Computed contacts and replacement trials for a minibinder against a GSU2403 family nucleotidyltransferase fold protein

The surface covered by the binder is a largely greasy groove on the target, built from valine, leucine, isoleucine and alanine side chains on several helices and the loops beside them. Charged residues rim it, acidic at one end and mostly basic at the other. The target is a GSU2403 family nucleotidyltransferase fold protein from Actinomycetes, and the sequence shown may be one domain of it. The binder is a 94-residue helical minibinder. All structures and all binding outcomes given here were computed; none was measured.

Target sequence: MISPEYVQARAVLLDALEGLGAHRDAVVLVGAQAVYLHAGTADFATAPTTTDADLALIPEMLADEPAVVDAMRKAGFVPGTQPGRWLGSGEIAVDLMAPEALCGGSSKHRSARLQPPHGDTMTARRTLGLEAAVVDNELRVISALDSTDSRSFDIKVAGPGALLVSKVIKVAERREAPHRLKP

Starting binder sequence: DDDDVRRRLKRKLYALLVMAISKAAEALEDDPDESDERFIEAARKFVSSGKPDFESLAALWQHLEENEDVASVASDALPEGREEFVEAYRKARR

Modelled complex:
């Protein structure tokens, strides 16, 4: 059974993808929604709790116009309190992230420094561990989960290796903890 | 060319993951509970295939989410390997 929250989260992701237009060639879907597309048996019954959508940006593939921030605002998103966090319908977030190896930035700030016209500091967040998604991805169709919503898009979806690397790093960052398993 | 580069980088990525997942599973082999046994079985399938198995992906993903200690062991095995991958990626893009 698909939770109403997840149906809405997918709809908000589709709003962002629609608004991104030509920038869609530069995004890779990562995170839990990407896993669900690959691994049918782990789909809706086992991960009802995630509502955020996660997109890794490949900066060199971004279109020259419009600026990503302008595209997101035109699509009805407002910036959250952190770089790259874009709040859509229902205050559901779409996170735009740039792999650390592919963008600039300051150790003082989480914002990714991207080439013009994408220099607005709210555009995307620098994120550790996403570099593999640039090479380990495949085109997949992502569709609405609401039967009244007919939208679908072909986008890059991170492969298993990229997903596991990003997951391992994300969970480890959350803990900031040493091993509790026997050495 | 770009396709050859992508294939080499993907192989390196999966080799690093095989090592990290193997170390996490090895750390659990002493007196595993039922959840640990499911991870170990998924890890064995992932390691033995020599290529990605989406069923194994789902099992590993779920266990890593539910078992933060296991994720930490895997993460500790990745730091140097991740840097090697990033360096290889940067060289391929120059």
């Amino acid at each position: 059974m698909i939770s109403p929250e997840y149906v809405q989260a997918r709809a908000v992701l589709l709003d962002a993808l629609e608004g991104l237009g030509a920038h869609r060639d530069a995004v890779v879907l990562v995170g839990a929604q990407a896993v669900y597309l690959h691994a049918g048996t782990a789909d809706f019954a086992t991960a009802p709790t995630t509502t955020d959508a996660d997109l890794a940006l490949i900066p060199e593939m971004l279109a020259d116009e419009p600026a990503v921030v302008d595209a997101m605002r035109k699509a009805g998103f407002v910036p959250g309190t952190q770089p790259g966090r874009w709040l859509g319908s229902g205050e559901i977030a779409v996170d735009l992230m740039a792999p650390e190896a592919l963008c600039g930035g300051s150790s003082k700030h989480r914002s990714a420094r991207l080439q013009p016209p994408h220099g607005d500091t709210m555009t995307a967040r620098r994120t550790l561990g996403l570099e593999a998604a640039v090479v380990d991805n495949e085109l997949r169709v992502i569709s609405a989960l609401d039967s009244t919503d007919s939208r679908s898009f072909d986008i890059k979806v991170a492969g298993p290796g990229a997903l596991l690397v990003s997951k391992v790093i994300k969970v480890a960052e959350r803990r900031e903890a040493p091993h509790r398993l026997k050495p | 060319d770009d396709d050859d580069v992508r294939r080499r980088l993907k192989r390196k990525l999966y080799a690093l993951l095989v090592m990290a997942i193997s170390k996490a599973a090895e750390a659990l082999e002493d007196d595993p509970d039922e959840s640990d046994e499911r991870f170990i079985e998924a890890a064995r399938k992932f390691v033995s295939s020599g290529k990605p198995d989406f069923e194994s992906l789902a099992a590993l993903w779920q266990h890593l989410e539910e078992n933060e200690d296991v994720a930490s062991v895997a993460s500790d095995a990745l730091p140097e390997g991740r840097e090697e991958f990033v360096e290889a990626y940067r060289k391929a893009r120059r």

In the starting model, binder helix 1 lay along target Val135, Asp136, Gly161 and Val165. Binder helix 3 placed Trp61 among target Ala32, Val35, Leu163 and Lys167, and binder helix 4 ran past target Val168 and Val171 towards Glu131 and Glu60. In each trial, replacements were made in the best design so far, called the parent.

1. The replacement was Arg93 to Ala, near the end of binder helix 4. Arg93 had formed a salt bridge with target Glu60 and rested against it. Arg93 to Ala versus the parent, predicted binding: roughly a tie. The parent was kept. Ala93 had no steady contact with the target, so the salt bridge presumably contributed little net binding in the model.

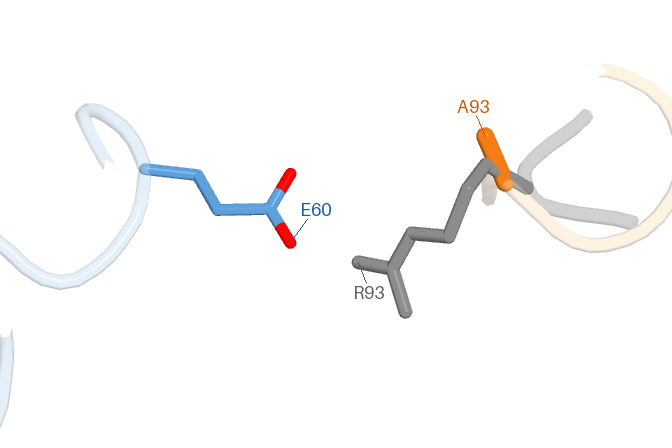
Binder Arg93 to Ala, with the old side chain in gray, the new one in orange and target Glu60 in blue. Throughout, dashed lines are the polar contacts of just the one model drawn; the text goes by what most predictions agree on, which may be fewer bonds.

2. Two replacements on binder helix 4 were combined: Ala71 to Val and Arg93 to Tyr. Ala71 had touched target Val171, and Arg93 had paired with target Glu60. After these replacements, the binder was predicted to hold on to the target far more loosely than the parent did, and the parent was kept. The model settled on no reliable placement, so new contacts could not be read. Arg93 had been lost before without such a collapse, but the trial did not separate added bulk at 71 from the tyrosine at 93.

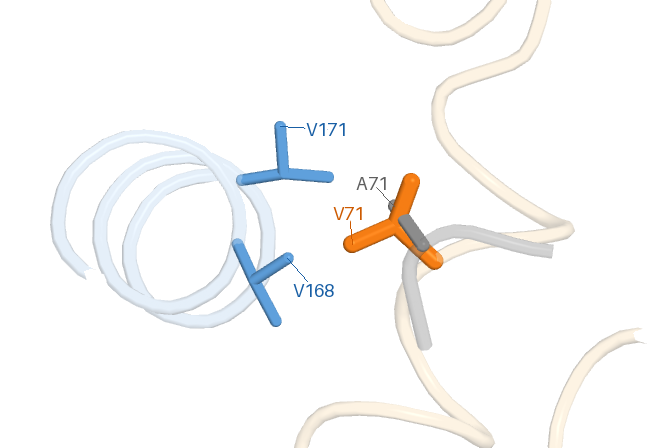
Binder Ala71 to Val, shown with target Val168 and Val171.

3. The replacement was Arg6 to Met, on binder helix 1. The Arg6 side chain had hydrogen-bonded to the backbone of target Val134 and Val135 and lain against Val135. With Met6 installed, the binder was predicted to prove about equivalent to the parent, which was kept. Met6 still touched target Val135 but made no hydrogen bonds, and binder Leu17 lost its contact with target Val165. Greasy contact with Val135 may have offset the lost polar contacts.

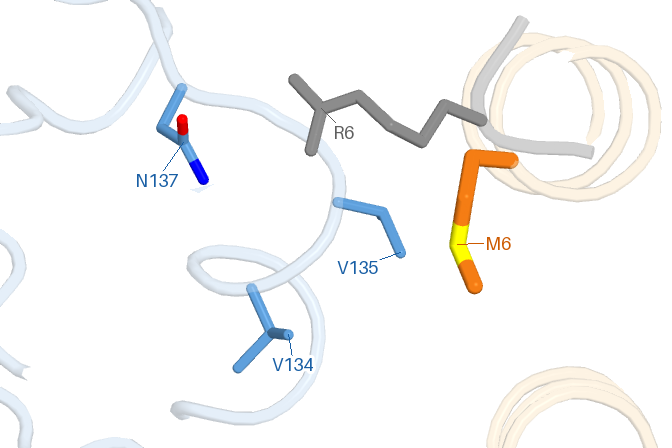
Binder Arg6 to Met, shown with target Val134, Val135 and Asn137.

4. Four replacements on binder helix 4 were combined: Glu68 to Asn, Asp69 to Thr, Ser75 to Thr and Arg93 to Lys. Glu68 had touched target Val171 and Arg175, Asp69 had formed a salt bridge with target Arg175, Ser75 had only grazed the target, and Arg93 had paired with Glu60. Carrying all four, the binder was probably weaker than the parent, according to the prediction, and the parent was kept. Asn68 and Thr69 had no steady target contact, Thr75 rested on target Val168 and Ala172, and Lys93 kept the Glu60 salt bridge. Binder Phe54 also lost target Pro160. Removing negative charge opposite Arg175 may have contributed, though the four effects were not separated.

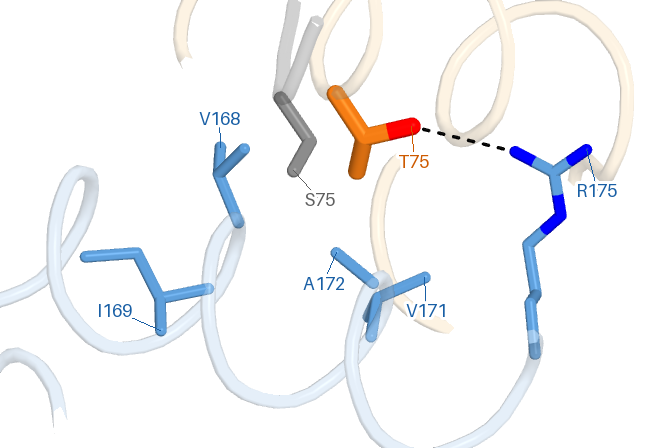
Binder Ser75 to Thr, shown with target Val168, Ile169, Val171, Ala172 and Arg175.

5. The replacement was Arg82 to Tyr, in the middle of binder helix 4. Arg82 had touched target Ile169. Arg82 to Tyr versus the parent, predicted binding: advantage to the variant. Tyr82 became part of the new parent. Its side chain hydrogen-bonded to the backbone of target Gly129 and to Glu131, and lay against Gly129, Val165 and Ile169. An aromatic ring with a polar hydroxyl probably suited this mixed greasy and acidic spot.

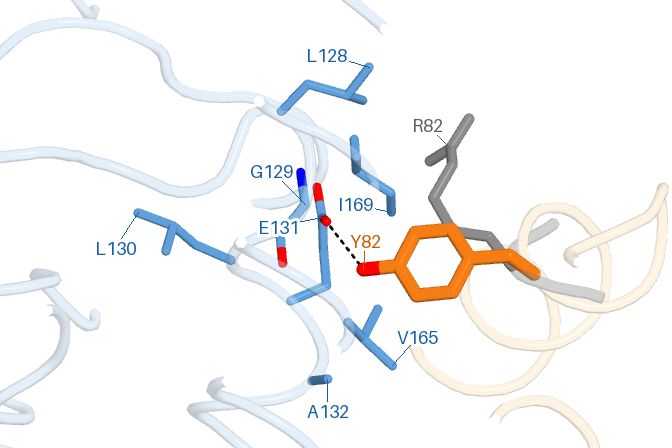
Binder Arg82 to Tyr, shown with target Leu128, Gly129, Leu130, Glu131, Ala132, Val165 and Ile169.

6. Two replacements were combined: Trp61 to Val on binder helix 3 and Tyr89 to Pro on binder helix 4. Trp61 had filled a pocket formed by target Gly31, Ala32, Val35, Leu163 and Lys167, and Tyr89 had touched target Leu102, Val134 and Val135. After these replacements, the binder was predicted to hold on to the target far more loosely than the parent did, and the parent was kept. No dependable placement emerged from which to read contacts. Loss of the large Trp61 ring and a helix-breaking proline at 89 are both plausible causes, and they were not separated.

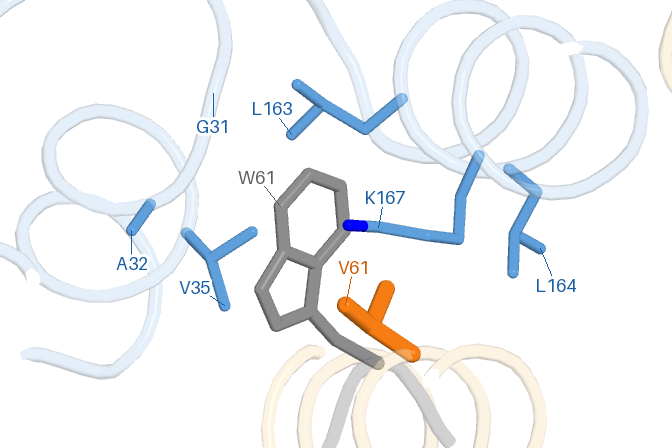
Binder Trp61 to Val, shown with target Gly31, Ala32, Val35, Leu163, Leu164 and Lys167.

7. Two replacements were combined: Tyr14 to Phe on binder helix 1 and Ser75 to Arg on binder helix 4. Tyr14 had hydrogen-bonded to target Asp136 and rested on Gly161, while Ser75 had only grazed target Val168 and Ala172. With both installed, the binder was predicted to prove about equivalent to the parent, which was kept. Phe14 made no steady contact, whereas Arg75 lay along target Val168, Ile169 and Ala172. The gain at 75 may have balanced the loss at 14.

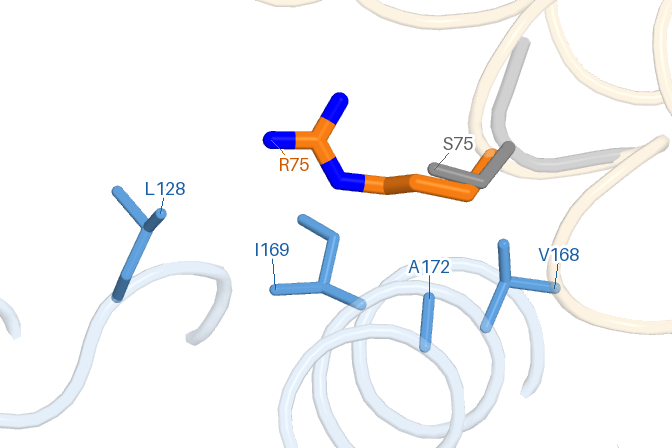
Binder Ser75 to Arg, shown with target Leu128, Val168, Ile169 and Ala172.

8. Two replacements on binder helix 4 were combined: Glu68 to Pro, near the start of the helix, and Ser75 to Lys. Glu68 had touched target Val171, and Ser75 had made only slight contact with Val168 and Ala172. Carrying both, the binder was probably stronger than the parent, according to the prediction, and both entered the new parent. Pro68 touched target Val171 and Arg175; Lys75 touched Ala172 and formed a salt bridge with Glu176. Binder Leu78 lost target Val168, and Phe85 lost Glu131. The opposite charges of Lys75 and Glu176 may have helped, but the two replacements shared the result.

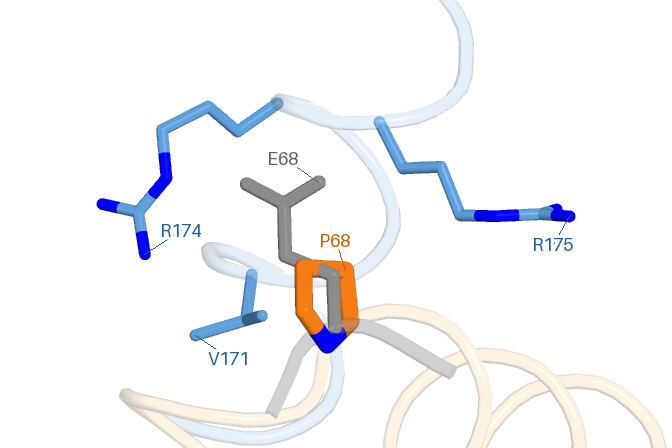
Binder Glu68 to Pro, shown with target Val171, Arg174 and Arg175.

9. Two replacements were combined: Leu64 to Val on binder helix 3 and Tyr89 to Trp on binder helix 4. Leu64 had touched target Val168, and Tyr89 had touched Leu102, Val134 and Val135. Leu64 to Val with Tyr89 to Trp versus the parent, predicted binding: advantage to the parent, which was kept. Val64 reached target Lys167, Val168 and Val171, Trp89 kept all the contacts of Tyr89, and binder Lys10 gained target Asp136. These contacts did not explain the loss.

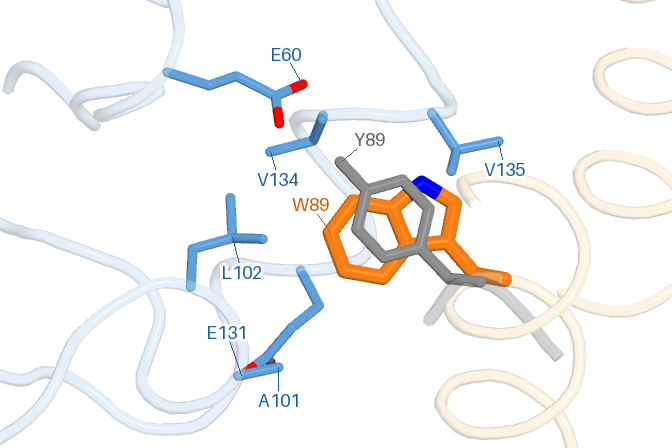
Binder Tyr89 to Trp, shown with target Glu60, Ala101, Leu102, Glu131, Val134 and Val135.

10. Two replacements on binder helix 4 were combined: Leu78 to Phe and Tyr82 to Arg. Leu78 had lightly met target Val168 and Ile169, while Tyr82 had touched Gly129, Val165 and Ile169 and hydrogen-bonded to Glu131. After these replacements, the binder was predicted to hold on to the target more loosely than the parent did, and the parent was kept. Phe78 touched target Val165 and Val168, and Arg82 touched Leu128 and formed a salt bridge with Glu131. That charge pairing probably did not make up for the lost aromatic contacts of Tyr82.

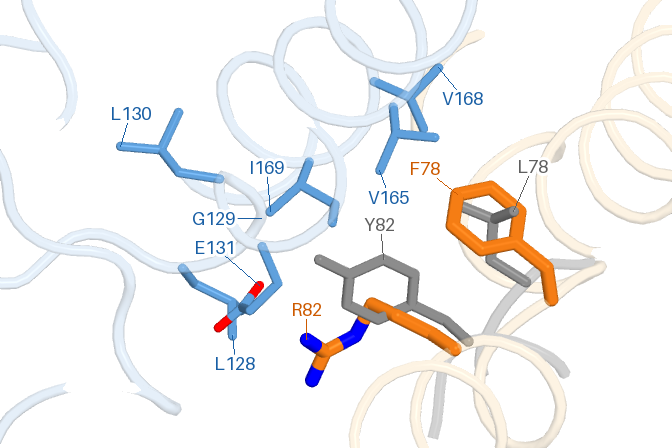
Binder Tyr82 to Arg and Leu78 to Phe, shown with target Leu128, Gly129, Leu130, Glu131, Val165, Val168 and Ile169.

11. Two replacements on binder helix 4 were combined: Lys75 to Met and Leu78 to Tyr. Lys75 had touched target Ala172 and formed a salt bridge with Glu176, and Leu78 had lightly met Val168 and Ile169. With both installed, the binder was predicted to prove inferior to the parent, which was kept. Met75 lay on target Val168, Ile169 and Ala172, and Tyr78 touched Val168. Greasy contact increased, so loss of the charge pairing with Glu176 may have mattered more, although Tyr78 could also have been responsible.

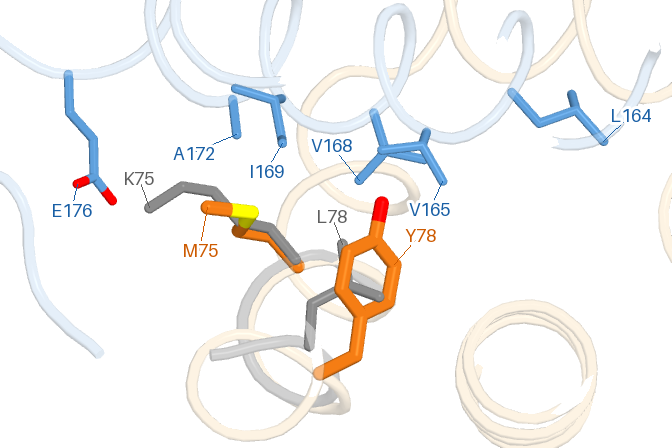
Binder Lys75 to Met and Leu78 to Tyr, shown with target Leu164, Val165, Val168, Ile169, Ala172 and Glu176.

12. Two replacements near the end of binder helix 4 were combined: Arg90 to His and Arg93 to Ser. Arg90 had touched target Ala101, and Arg93 had formed a salt bridge with Glu60. Carrying both, the binder was probably weaker than the parent, according to the prediction, and the parent was kept. His90 touched target Leu102 and Ser93 had no steady contact. On binder helix 1, Arg6 lost its hydrogen bond to the backbone of target Val135, and Leu13 lost Val165. Reduced positive charge near acidic Glu60 may have contributed.

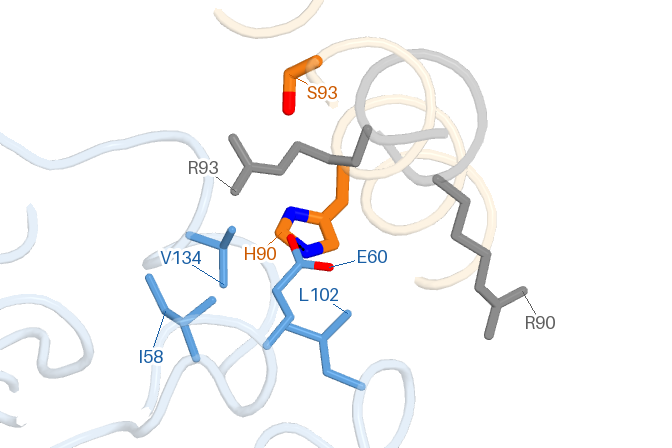
Binder Arg90 to His and Arg93 to Ser, with the old binder laid onto the new pose and target Ile58, Glu60, Leu102 and Val134 drawn.

13. Two replacements were combined: Lys10 to Leu on binder helix 1 and Ser72 to Val on binder helix 4. Lys10 had formed a salt bridge with target Asp136, and Ser72 had only grazed Ala172 and Arg175. Lys10 to Leu with Ser72 to Val versus the parent, predicted binding: advantage to the variant. Both entered the new parent. Leu10 touched target Val135 and Asp136, Val72 rested on Ala172 and Arg175, and binder Leu78 regained Val168. Binder Leu13 lost Val165, and Tyr14 lost its packing against Asp136. Added greasy contact probably outweighed the lost salt bridge.

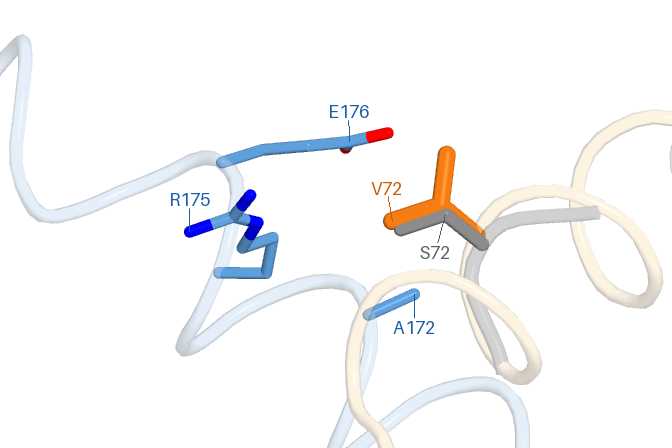
Binder Ser72 to Val, shown with target Ala172, Arg175 and Glu176.

14. Four replacements were combined: Phe54 to Ala and Leu60 to Ala on binder helix 3, Tyr89 to Leu on binder helix 4, and Arg94 to Gln at the chain end. Phe54 had touched target His38 and Pro160, Leu60 had touched Leu164, Tyr89 had touched Leu102, Val134 and Val135, and Arg94 had no steady contact. After these replacements, the binder was predicted to hold on to the target more tightly than the parent did, and all four entered the new parent. Ala54 came only lightly near target His38 and Ala39, Ala60 kept Leu164, Leu89 moved to Glu131, and Gln94 touched nothing steadily. Binder Tyr14 regained Asp136, but Leu17 lost Gly161 and Val165, and Lys75 lost its salt bridge with Glu176. These mostly reduced contacts did not explain the gain.

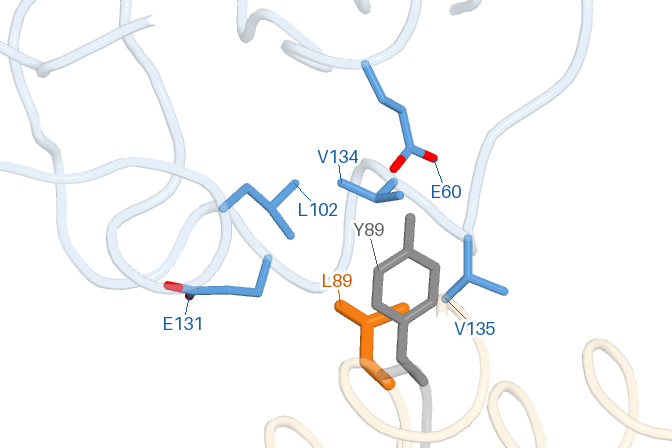
Binder Tyr89 to Leu, shown with target Glu60, Leu102, Glu131, Val134 and Val135.

15. The replacement was Ala42 to Glu, on binder helix 2. Ala42 had no steady contact with the target. With Glu42 installed, the binder was predicted to prove far inferior to the parent, which was kept. Glu42 also made no steady target contact. Elsewhere, binder Ala54 gained target Ala39 and Ala71 gained Ala172, while Phe46 lost Leu164. These small shifts did not account for so large a drop; a new charge may have disturbed the binder itself, but the contacts could not show this.

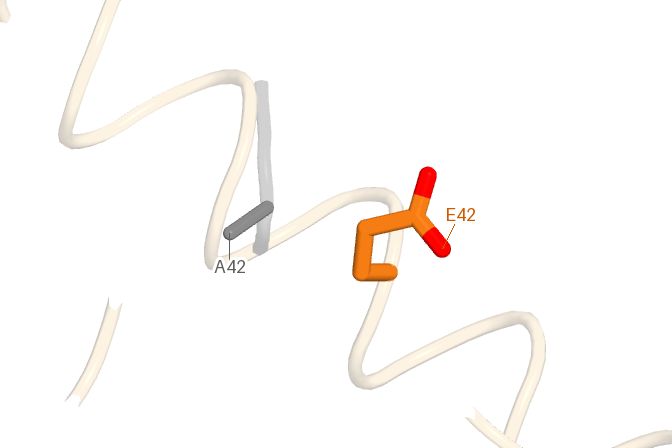
Binder Ala42 to Glu, with the old binder laid onto the new pose and no target residue close enough to be drawn.

The best design overall was the parent from trial 14, predicted to bind far better than the starting design. It carried Leu10, Ala54, Ala60, Pro68, Val72, Lys75, Tyr82, Leu89 and Gln94.

Final binder sequence: DDDDVRRRLLRKLYALLVMAISKAAEALEDDPDESDERFIEAARKFVSSGKPDAESLAAAWQHLEENPDVAVVAKDALPEGYEEFVEALRKARQ

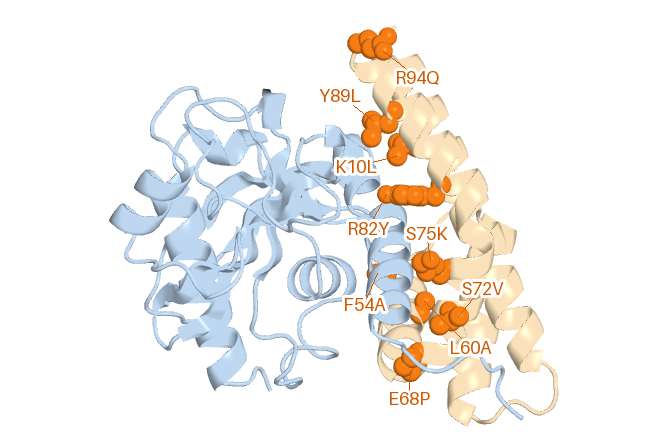
The whole final complex, with the target in pale blue, the binder in pale orange and the side chains that differ from the start as orange spheres.

What this target wanted from a binder, as far as the predictions showed, was a greasy helical face with a few well-placed polar groups. On binder helix 1, they favored leucine at 10, in a pair with valine at 72, towards target Val135 and Asp136. Arg6 and Tyr14 made polar contacts in the final model, yet Met6 tied alone and Phe14 tied alongside Arg75, so neither looked indispensable. On binder helix 3, Trp61 filled the pocket around target Ala32, Val35 and Leu163, and its one replacement by valine, made together with Pro89, was ruinous.

On binder helix 4, the clearest preference was tyrosine at 82, against target Gly129, Glu131, Val165 and Ile169: it won alone, and a return to arginine, paired with Phe78, lost. Leucine at 78 was the safer choice, since both aromatic replacements there came in losing pairs. Lysine at 75 and proline at 68 won together, but the lysine's salt bridge with target Glu176 was absent from the final model. Leucine at 89 arrived within a winning set, so its own share is unknown. Arg93 could pair with target Glu60, but alanine there tied.

The predictions advised against extra bulk at 71, proline within helix 4 at 89 and a charge at 42, with only the last tested alone. They also cautioned against counting contacts: some variants gained contacts and lost ground, while the last improvement came with fewer.